# Fitting an antibody to the helical face of ArsD

A lone phenylalanine is the only aromatic residue in the site we are looking at, a patch of helices and loops on ArsD, the arsenite efflux transporter metallochaperone from Bacillaceae. Every structure and binding outcome here comes from a model, and none from measurement.

Our target: MPKIEIFDPALCCSTGVCGPDVDPELTRFAKLHVELQRAGVDASRYNLSQEPGPFVENPEVGAIINEDLSLLPLTAIDGKVVKKGAYPTEAELMDWLQLDEGALRPKQPKNAINLL

Our starting antibody Fv: VH: QVQLVQSGAEVKKPGSSVKVSCKASGYNFDKAFLNWVRQAPGQGLEWIGQIIVFYDVANYNAKFQGRVTITVDKSTTTAYMELSSLRSEDTAVYFCAGAENFLRAYGMEYWGQGTTVTVSS VL: DIQMTQSPSSLSASVGDRVTITCKASQDIRKFLAWYQQKPGKAPKFLIYYAGNLNWGVPDRFSGSGSGTDFTLTISSLQPEDFATYFCQQSNFDQWTFGQGTKLEIK

Here is the predicted structure of the unmutated complex.
């Protein structure tokens, strides 16, 4: 299974979900990131202001942001940038990671009515 | 040519605040990573904090959290550092420093001339 | 906090000598280490970034090496203008820290 890396802009916290007035895209992707991890995907996020190392050590990422910081966020699959300027959609994640339909949906709680 | 020009020396009483300015020129200020560093007499260098101008996001040395604010005015290409509740231990030369290239943003390529702040009763 | 410890704290050397200054980090900082030169009454001068890359205009008698926790700055043949205080600085973590400095004196 491929490794996915998200190179975030300088966010106020690890998800950017830091108060009542949050960009809906940050909330949407924070949920998808949790589902990636629940699905057993090797998934990492790096915040530019908190974790600069990964940005410099990936030569493609470093060159992109040195030219234009507005191109964050970046998504890389196995170290290769596949998307710029926006977070991945669920469909893109399923395609890039070859996941089955529904793999990234939260499981509904079992109905425990008849447990002994 | 990149230049960082700082405001002049200040003498302050304990308990007051100081605001040092740093005027940048000769590069794209919107891409700047700007730092503040101080040096007490006869001592080493101490990092105070950084602002990433593009995002208007500042990080602070935890030692100064709650007493320091770093801001920018993009229209004048000027950064500011304000330190409150001054003590005699805050007597130092305060430098602004930064880089214009992201790959060098994790070092301080260009430095202002320094601003001497003296805190005495 | 990441502590940066320089050795020696001071040294005396002659023009033409080879000098090595070390910097040790309390945690792995990969290669996110910079070196600065400072003369009295002046702002620091940026010498080396990313452990070993020379800044523009820095003479090639300066070199840096290391990764992880152990780093060195070497001056291969000291010149009169090289007598100064040298600082290392880590930038792997958001709490940037300097070493305490190494004062390089003539003789």
């Amino acid at each position: 299974m491929p490794k996915i890396e998200i190179f975030d802009p300088a966010l106020c916290c690890s998800t950017g979900v830091c108060g009542p007035d949050v960009d809906p895209e940050l909330t949407r992707f924070a949920k998808l990131h949790v589902e990636l991890q629940r699905a057993g995907v090797d998934a990492s996020r790096y915040n530019l202001s908190q974790e600069p190392g990964p940005f410099v050590e990936n030569p493609e990422v470093g060159a992109i942001i040195n030219e234009d910081l507005s191109l964050l966020p970046l998504t890389a699959i196995d170290g290769k940038v596949v998307k710029k300027g926006a977070y991945p959609t669920e469909a893109e994640l399923m395609d890039w990671l070859q996941l089955d339909e529904g793999a990234l949906r939260p499981k509904q709680p079992k109905n425990a009515i008849n447990l002994l | 040519q990149v230049q960082l020009v700082q405001s002049g020396a200040e003498v302050k009483k304990p308990g007051s605040s100081v605001k040092v300015s740093c005027k940048a020129s000769g590069y794209n200020f919107d891409k700047a990573f700007l730092n503040w560093v101080r040096q007490a007499p006869g001592q080493g260098l101490e990092w105070i904090g950084q602002i990433i101008v593009f995002y208007d996001v500042a990080n602070y040395n935890a030692k100064f959290q709650g007493r320091v604010t770093i801001t920018v005015d993009k229209s004048t290409t000027t950064a500011y550092m304000e330190l409150s509740s001054l003590r005699s231990e805050d007597t130092a030369v305060y430098f602004c420093a930064g880089a214009e290239n992201f790959l060098r943003a994790y070092g301080m390529e260009y430095w202002g001339q320094g601003t001497t702040v003296t805190v005495s009763s | 906090d990441i502590q940066m410890t320089q050795s020696p704290s001071s040294l005396s050397a002659s023009v033409g000598d080879r000098v090595t200054i070390t910097c040790k980090a309390s945690q792995d900082i990969r290669k996110f280490l910079a070196w600065y030169q400072q003369k009295p009454g002046k702002a620091p001068k940026f010498l080396i970034y990313y452990a070993g890359n020379l800044n523009w205009g820095v003479p090639d008698r300066f070199s840096g090496s290391g990764s992880g926790t152990d780093f060195t700055l070497t001056i291969s043949s000291l010149q009169p203008e090289d007598f100064a205080t040298y600082f290392c600085q880590q930038s792997n973590f958001d709490q940037w820290t300097f070493g305490q400095g190494t004062k390089l004196e003539i003789k």

HC and LC mark the antibody's heavy (VH) and light (VL) chains, numbered sequentially, and unmarked residues belong to the target. That phenylalanine, Phe55, meets HC Phe102 of CDR-H3, while CDR-H2 reaches Pro9, Ala10 and Leu69, and the LC lies along Gln50 to Glu57. Each trial modifies the baseline, our best design so far.

## Trial 1: LC serine 91 to isoleucine, LC asparagine 92 to tryptophan

These CDR-L3 substitutions give a better predicted binder, our new baseline. Both original residues only graze Pro52, as does LC Ile91, but LC Trp92 settles against Gly53 and Pro54. Glycine and proline plausibly offer a good shelf for a flat ring, though this pair cannot apportion the credit.

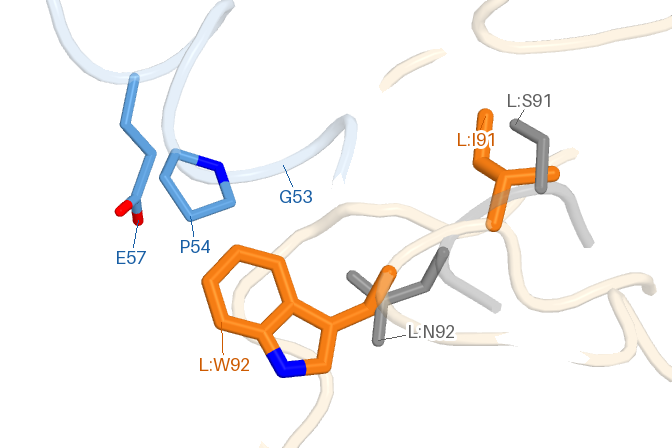
LC Ile91 and Trp92 near Gly53, Pro54 and Glu57, with old side chains gray, new ones orange and target residues blue. The close-ups each come from a single predicted structure, whose polar contacts are dashed; only those that persist from model to model count as bonds in the text.

## Trial 2: HC isoleucine 52 to tyrosine, HC phenylalanine 54 to lysine

This design is a far poorer predicted binder. In CDR-H2, HC Ile52 rests on Leu48 and Ser49, and HC Phe54 on Leu69 and Ser70. Their replacements cannot be placed reliably, so crowding by tyrosine and a charge beside leucine are only possible explanations.

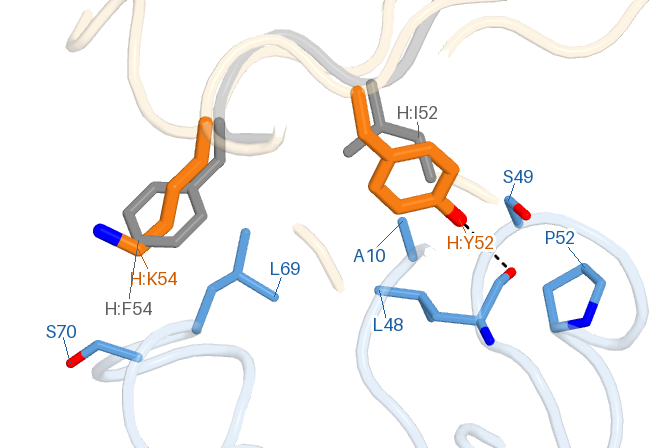
HC Tyr52 and Lys54 with Leu48, Ser49, Leu69 and Ser70.

## Trial 3: HC tyrosine 55 to methionine, HC leucine 103 to isoleucine

Here we get a poorer predicted binder. HC Met55 still covers Pro9 and Ala10 and adds Leu48, but loses tyrosine's hydrogen bond to the Leu69 backbone. In CDR-H3, HC Ile103 keeps Gly62 and Asn66 but releases Val56. Either loss could matter.

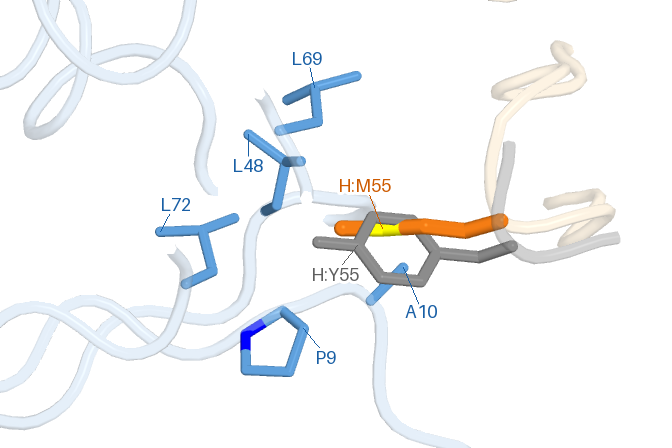
HC Met55 with Pro9, Ala10, Leu48 and Leu69.

## Trial 4: LC isoleucine 91 to serine, LC tryptophan 92 to tyrosine

The result is a comparable predicted binder, so the baseline stays. LC Ser91 grazes Pro52, and LC Tyr92 covers Gly53 without Pro54. Only that tyrosine separates this design from the start, suggesting that a ring here suffices for the earlier gain.

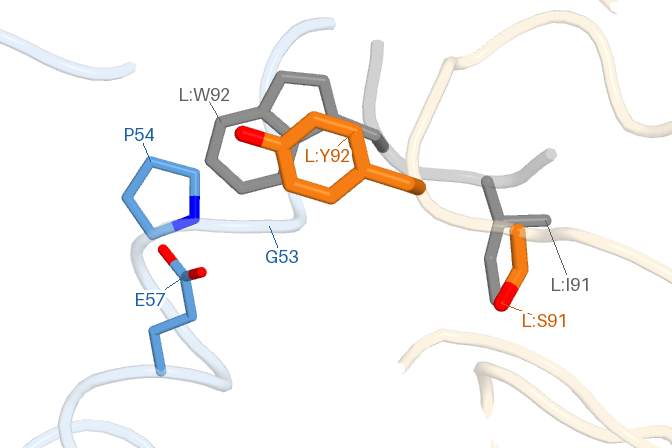
LC Ser91 and Tyr92 near Gly53, Pro54 and Glu57.

## Trial 5: LC tryptophan 96 to phenylalanine

Predicted binding holds level. Either ring at this CDR-L3 position lies against Pro52, so tryptophan's extra bulk seems dispensable.

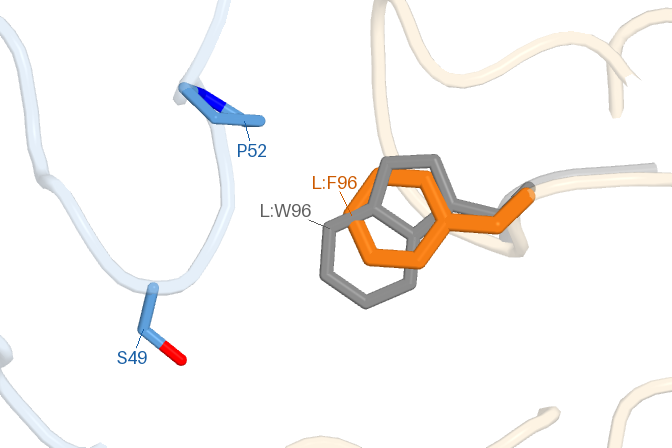
LC Phe96 with Ser49 and Pro52.

## Trial 6: LC phenylalanine 32 to leucine

Leucine makes a better predicted binder and joins the baseline. It touches Gly53, Val56 and Glu57 from CDR-L1, just as phenylalanine does. Around it, hydrogen bonds form from LC Trp92 to Gly53, LC Tyr50 to Glu57 and HC Phe102 to Asn66, while LC Arg30 loses its salt bridge to Glu57. Perhaps the smaller side chain lets neighboring loops seat better.

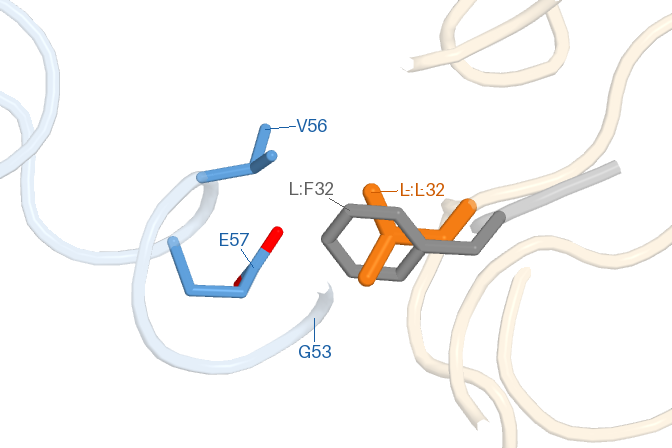
LC Leu32 with Gly53, Val56 and Glu57.

## Trial 7: LC arginine 30 to glutamate, LC isoleucine 91 to tryptophan

We have neither a better nor a poorer predicted binder. LC Glu30 puts like charge beside Glu57, while LC Trp91 reaches Val56. Packing might offset repulsion, or both might matter little.

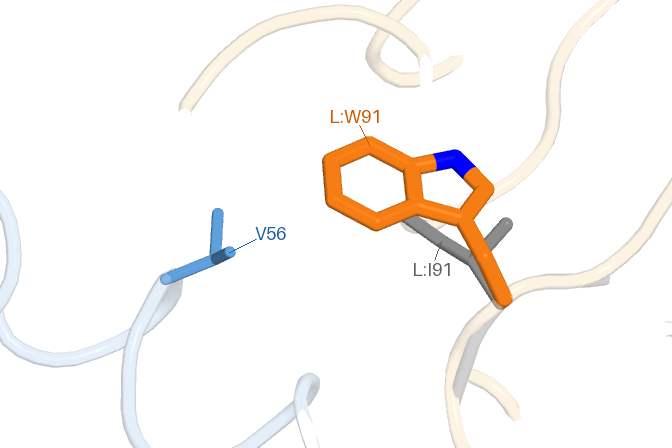
LC Trp91 with Val56.

## Trial 8: HC phenylalanine 102 to leucine, LC tyrosine 50 to histidine

This pair yields a similar predicted binder. HC Leu102 keeps Val56 and the backbone hydrogen bond to Asn66, but gives up Leu48, Phe55, Gly62 and Ile65. In CDR-L2, LC His50 trades the Glu57 hydrogen bond for contact with Val56. The LC Arg30 salt bridge returns, possibly compensating.

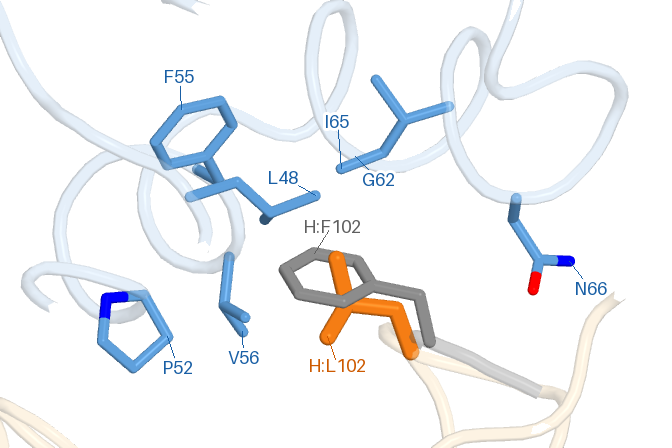
HC Leu102 with Leu48, Phe55, Val56, Ile65 and Asn66.

## Trial 9: LC isoleucine 91 to serine

Serine leaves us an equivalent predicted binder. Both side chains merely brush Pro52 and Gly53, which supports crediting the first gain to LC Trp92.

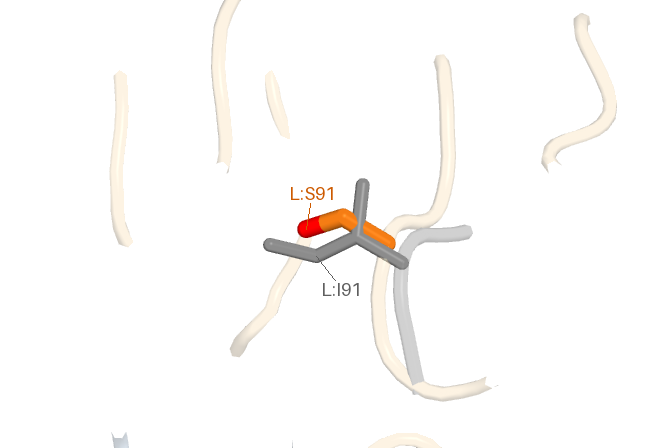
LC isoleucine 91 to serine, with no target residue close enough to draw.

## Trial 10: HC asparagine 59 to histidine, HC phenylalanine 102 to valine

Predicted binding is about unchanged. In CDR-H2, HC His59 turns a glancing contact with Ser49 and Gln50 into packing, and hydrogen-bonds to the Ser49 backbone. HC Val102 all but leaves the hydrophobic patch around Phe55. Gain and loss may cancel.

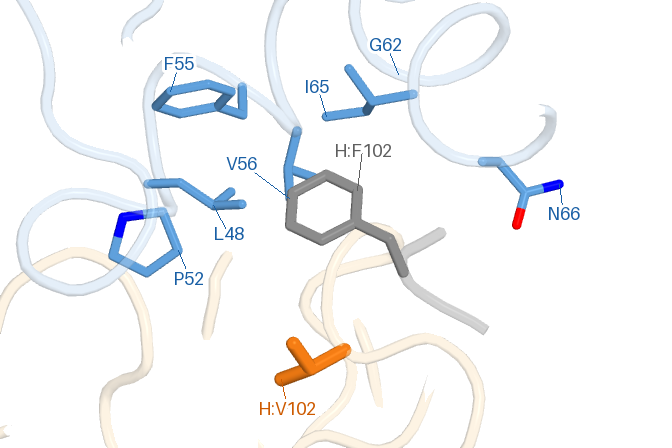
HC Val102 with Leu48, Phe55, Val56, Ile65 and Asn66.

## Trial 11: LC tyrosine 50 to phenylalanine

Removing the hydroxyl gives much the same predicted binder. The Glu57 hydrogen bond goes, and LC Phe50 finds no lasting contact. LC Arg30 regains its salt bridge, so Glu57 apparently accepts either partner.

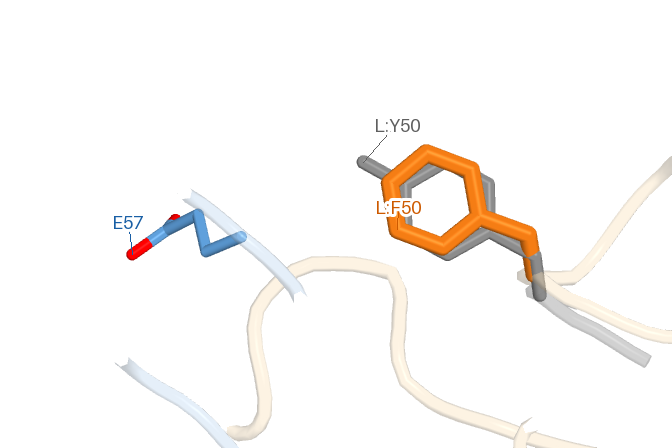
LC Phe50 with Glu57.

## Trial 12: HC tyrosine 55 to leucine, HC leucine 103 to tyrosine

A far poorer predicted binder comes out. HC Leu55 retains only Ala10, losing Pro9, Leu69 and the hydrogen bond. HC Tyr103 keeps Gly62 but loses Asn66. As in trial 3, both positions change together, so the missing hydroxyl is a suspect we cannot isolate.

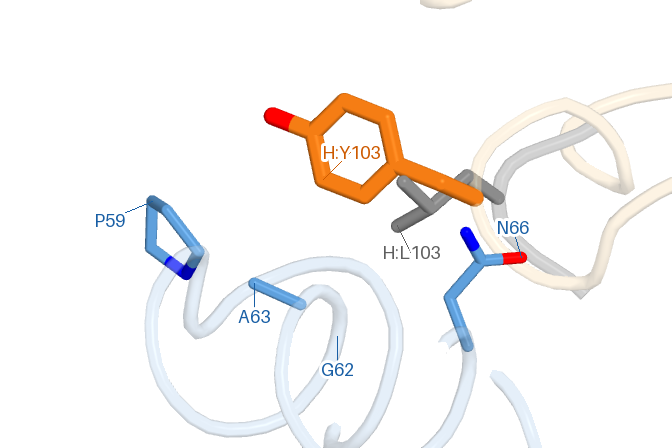
HC Tyr103 with Pro59, Gly62, Ala63 and Asn66.

## Trial 13: LC leucine 32 to tyrosine, LC tyrosine 50 to phenylalanine

The combination is a poorer predicted binder. LC Tyr32 keeps leucine's contacts and even adds a hydrogen bond to the Glu57 backbone, while LC Phe50 exchanges its Glu57 bond for contact with Val56. Since the latter substitution is neutral alone, the likely cost is restoring a ring at LC 32.

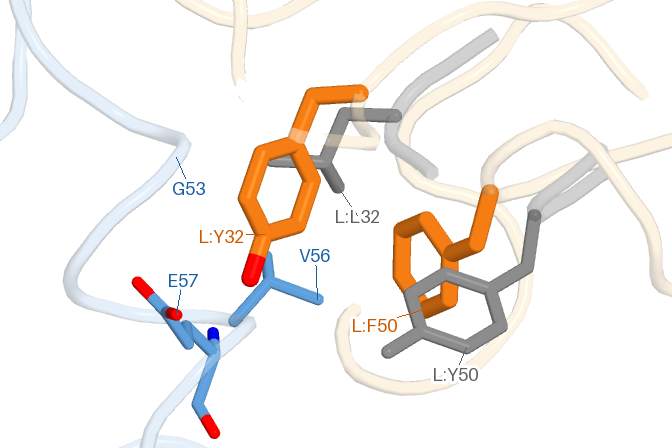
LC Tyr32 and Phe50 with Gly53, Val56 and Glu57.

## Trial 14: LC tryptophan 92 to phenylalanine, LC phenylalanine 93 to glutamine

As a predicted binder, this roughly matches the baseline. LC Phe92 sheds tryptophan's packing on Gly53, Pro54 and Glu57 but keeps the backbone hydrogen bond to Gly53. LC Gln93 leaves Glu51 and skims Gln50 and Pro52. The contacts do not explain why these losses cost so little.

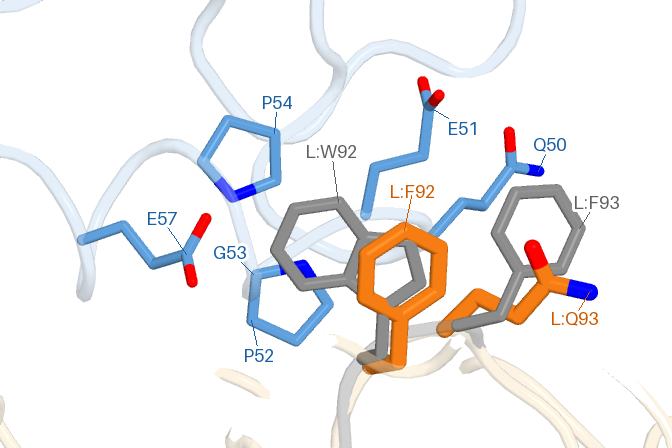
LC Phe92 and Gln93 along Gln50 to Pro54, with Glu57.

## Trial 15: LC tyrosine 50 to tryptophan, LC tryptophan 96 to phenylalanine

Together they make a better predicted binder, and we carry both forward. LC Trp50 leans on Val56 instead of bonding to Glu57, and LC Phe96 stays on Pro52. HC Tyr106 shifts from Val56 to Pro52 and hydrogen-bonds to the Leu48 backbone. LC Phe96 alone is neutral on an earlier baseline, so the gain may need the pair.

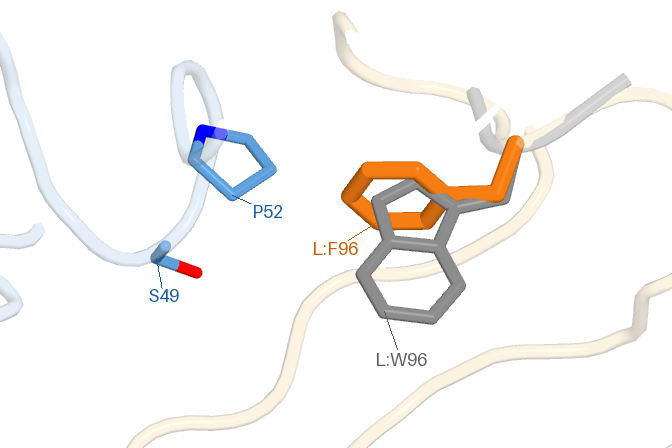
LC Phe96 with Ser49 and Pro52.

## Trial 16: HC valine 57 to threonine

Threonine produces a comparable predicted binder. Shaped like valine, it keeps this CDR-H2 contact with Ala10 and adds a hydrogen bond to its backbone, which may merely repay the hydroxyl's loss of water.

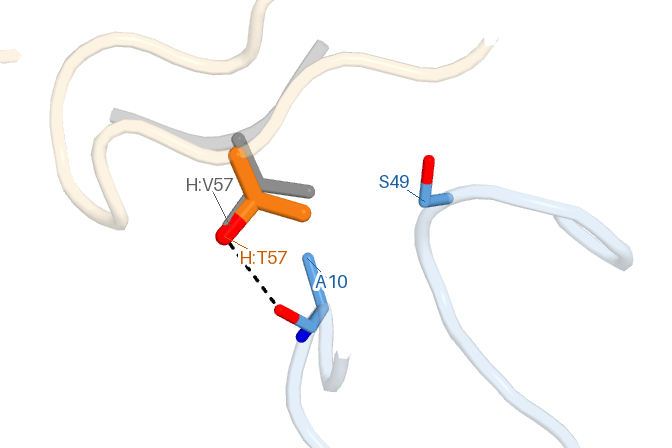
HC Thr57 with Ala10 and Ser49.

## Trial 17: HC asparagine 101 to aspartate, LC tryptophan 50 to tyrosine

The predicted binder is no better and no poorer. HC 101, in CDR-H3, only skims Asn66 either way. LC Tyr50 touches Val56 and bonds to Glu57, while the LC Arg30 salt bridge disappears. This cautions against crediting LC Trp50 alone for the previous gain.

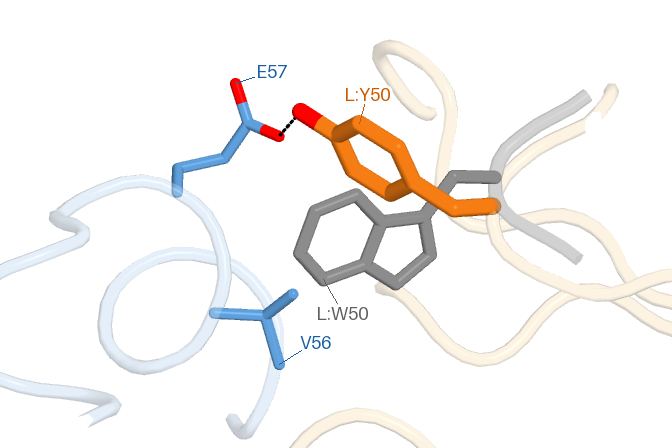
LC Tyr50 with Val56 and Glu57.

## What the predictions favor

The best design comes from trial 15 and carries LC Leu32, Trp50, Ile91, Trp92 and Phe96. It is a far better predicted binder than the start, with moderate confidence in the modelled interface.

Its sequence: VH: QVQLVQSGAEVKKPGSSVKVSCKASGYNFDKAFLNWVRQAPGQGLEWIGQIIVFYDVANYNAKFQGRVTITVDKSTTTAYMELSSLRSEDTAVYFCAGAENFLRAYGMEYWGQGTTVTVSS VL: DIQMTQSPSSLSASVGDRVTITCKASQDIRKLLAWYQQKPGKAPKFLIYWAGNLNWGVPDRFSGSGSGTDFTLTISSLQPEDFATYFCQQIWFDQFTFGQGTKLEIK

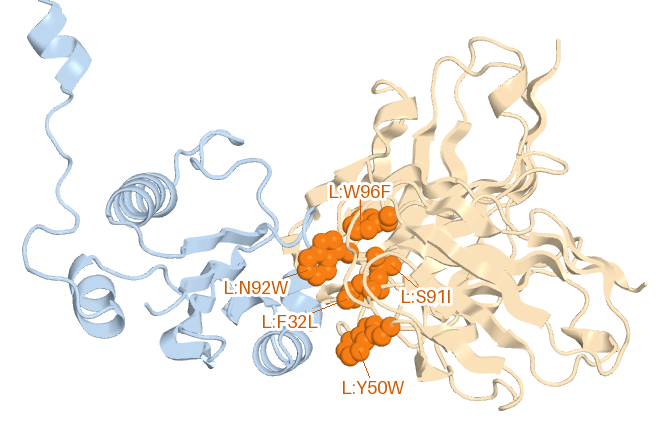
The final complex, target pale blue and binder pale orange, with substituted side chains as orange spheres.

On the LC, the predictions favor an aromatic residue at 92 beside Gly53, and leucine at 32 against Gly53 and Val56. Rings at 50 and 96 suit Val56 and Pro52, while 91 is permissive. Extra hydrogen bonds to Glu57 or Ala10 bring no clear predicted reward.

On the HC, they favor keeping hydrophobic Ile52 and Phe54 against Leu48 and Leu69, Tyr55 with its bond to the Leu69 backbone, and Leu103 at Gly62, though this evidence comes from paired substitutions. HC Phe102 covers the patch around Phe55, yet smaller residues are tolerated alongside other changes.

For predicted binding, avoid a ring at LC 32, tyrosine at HC 52 combined with lysine at HC 54, and replacing HC Tyr55 and Leu103 together.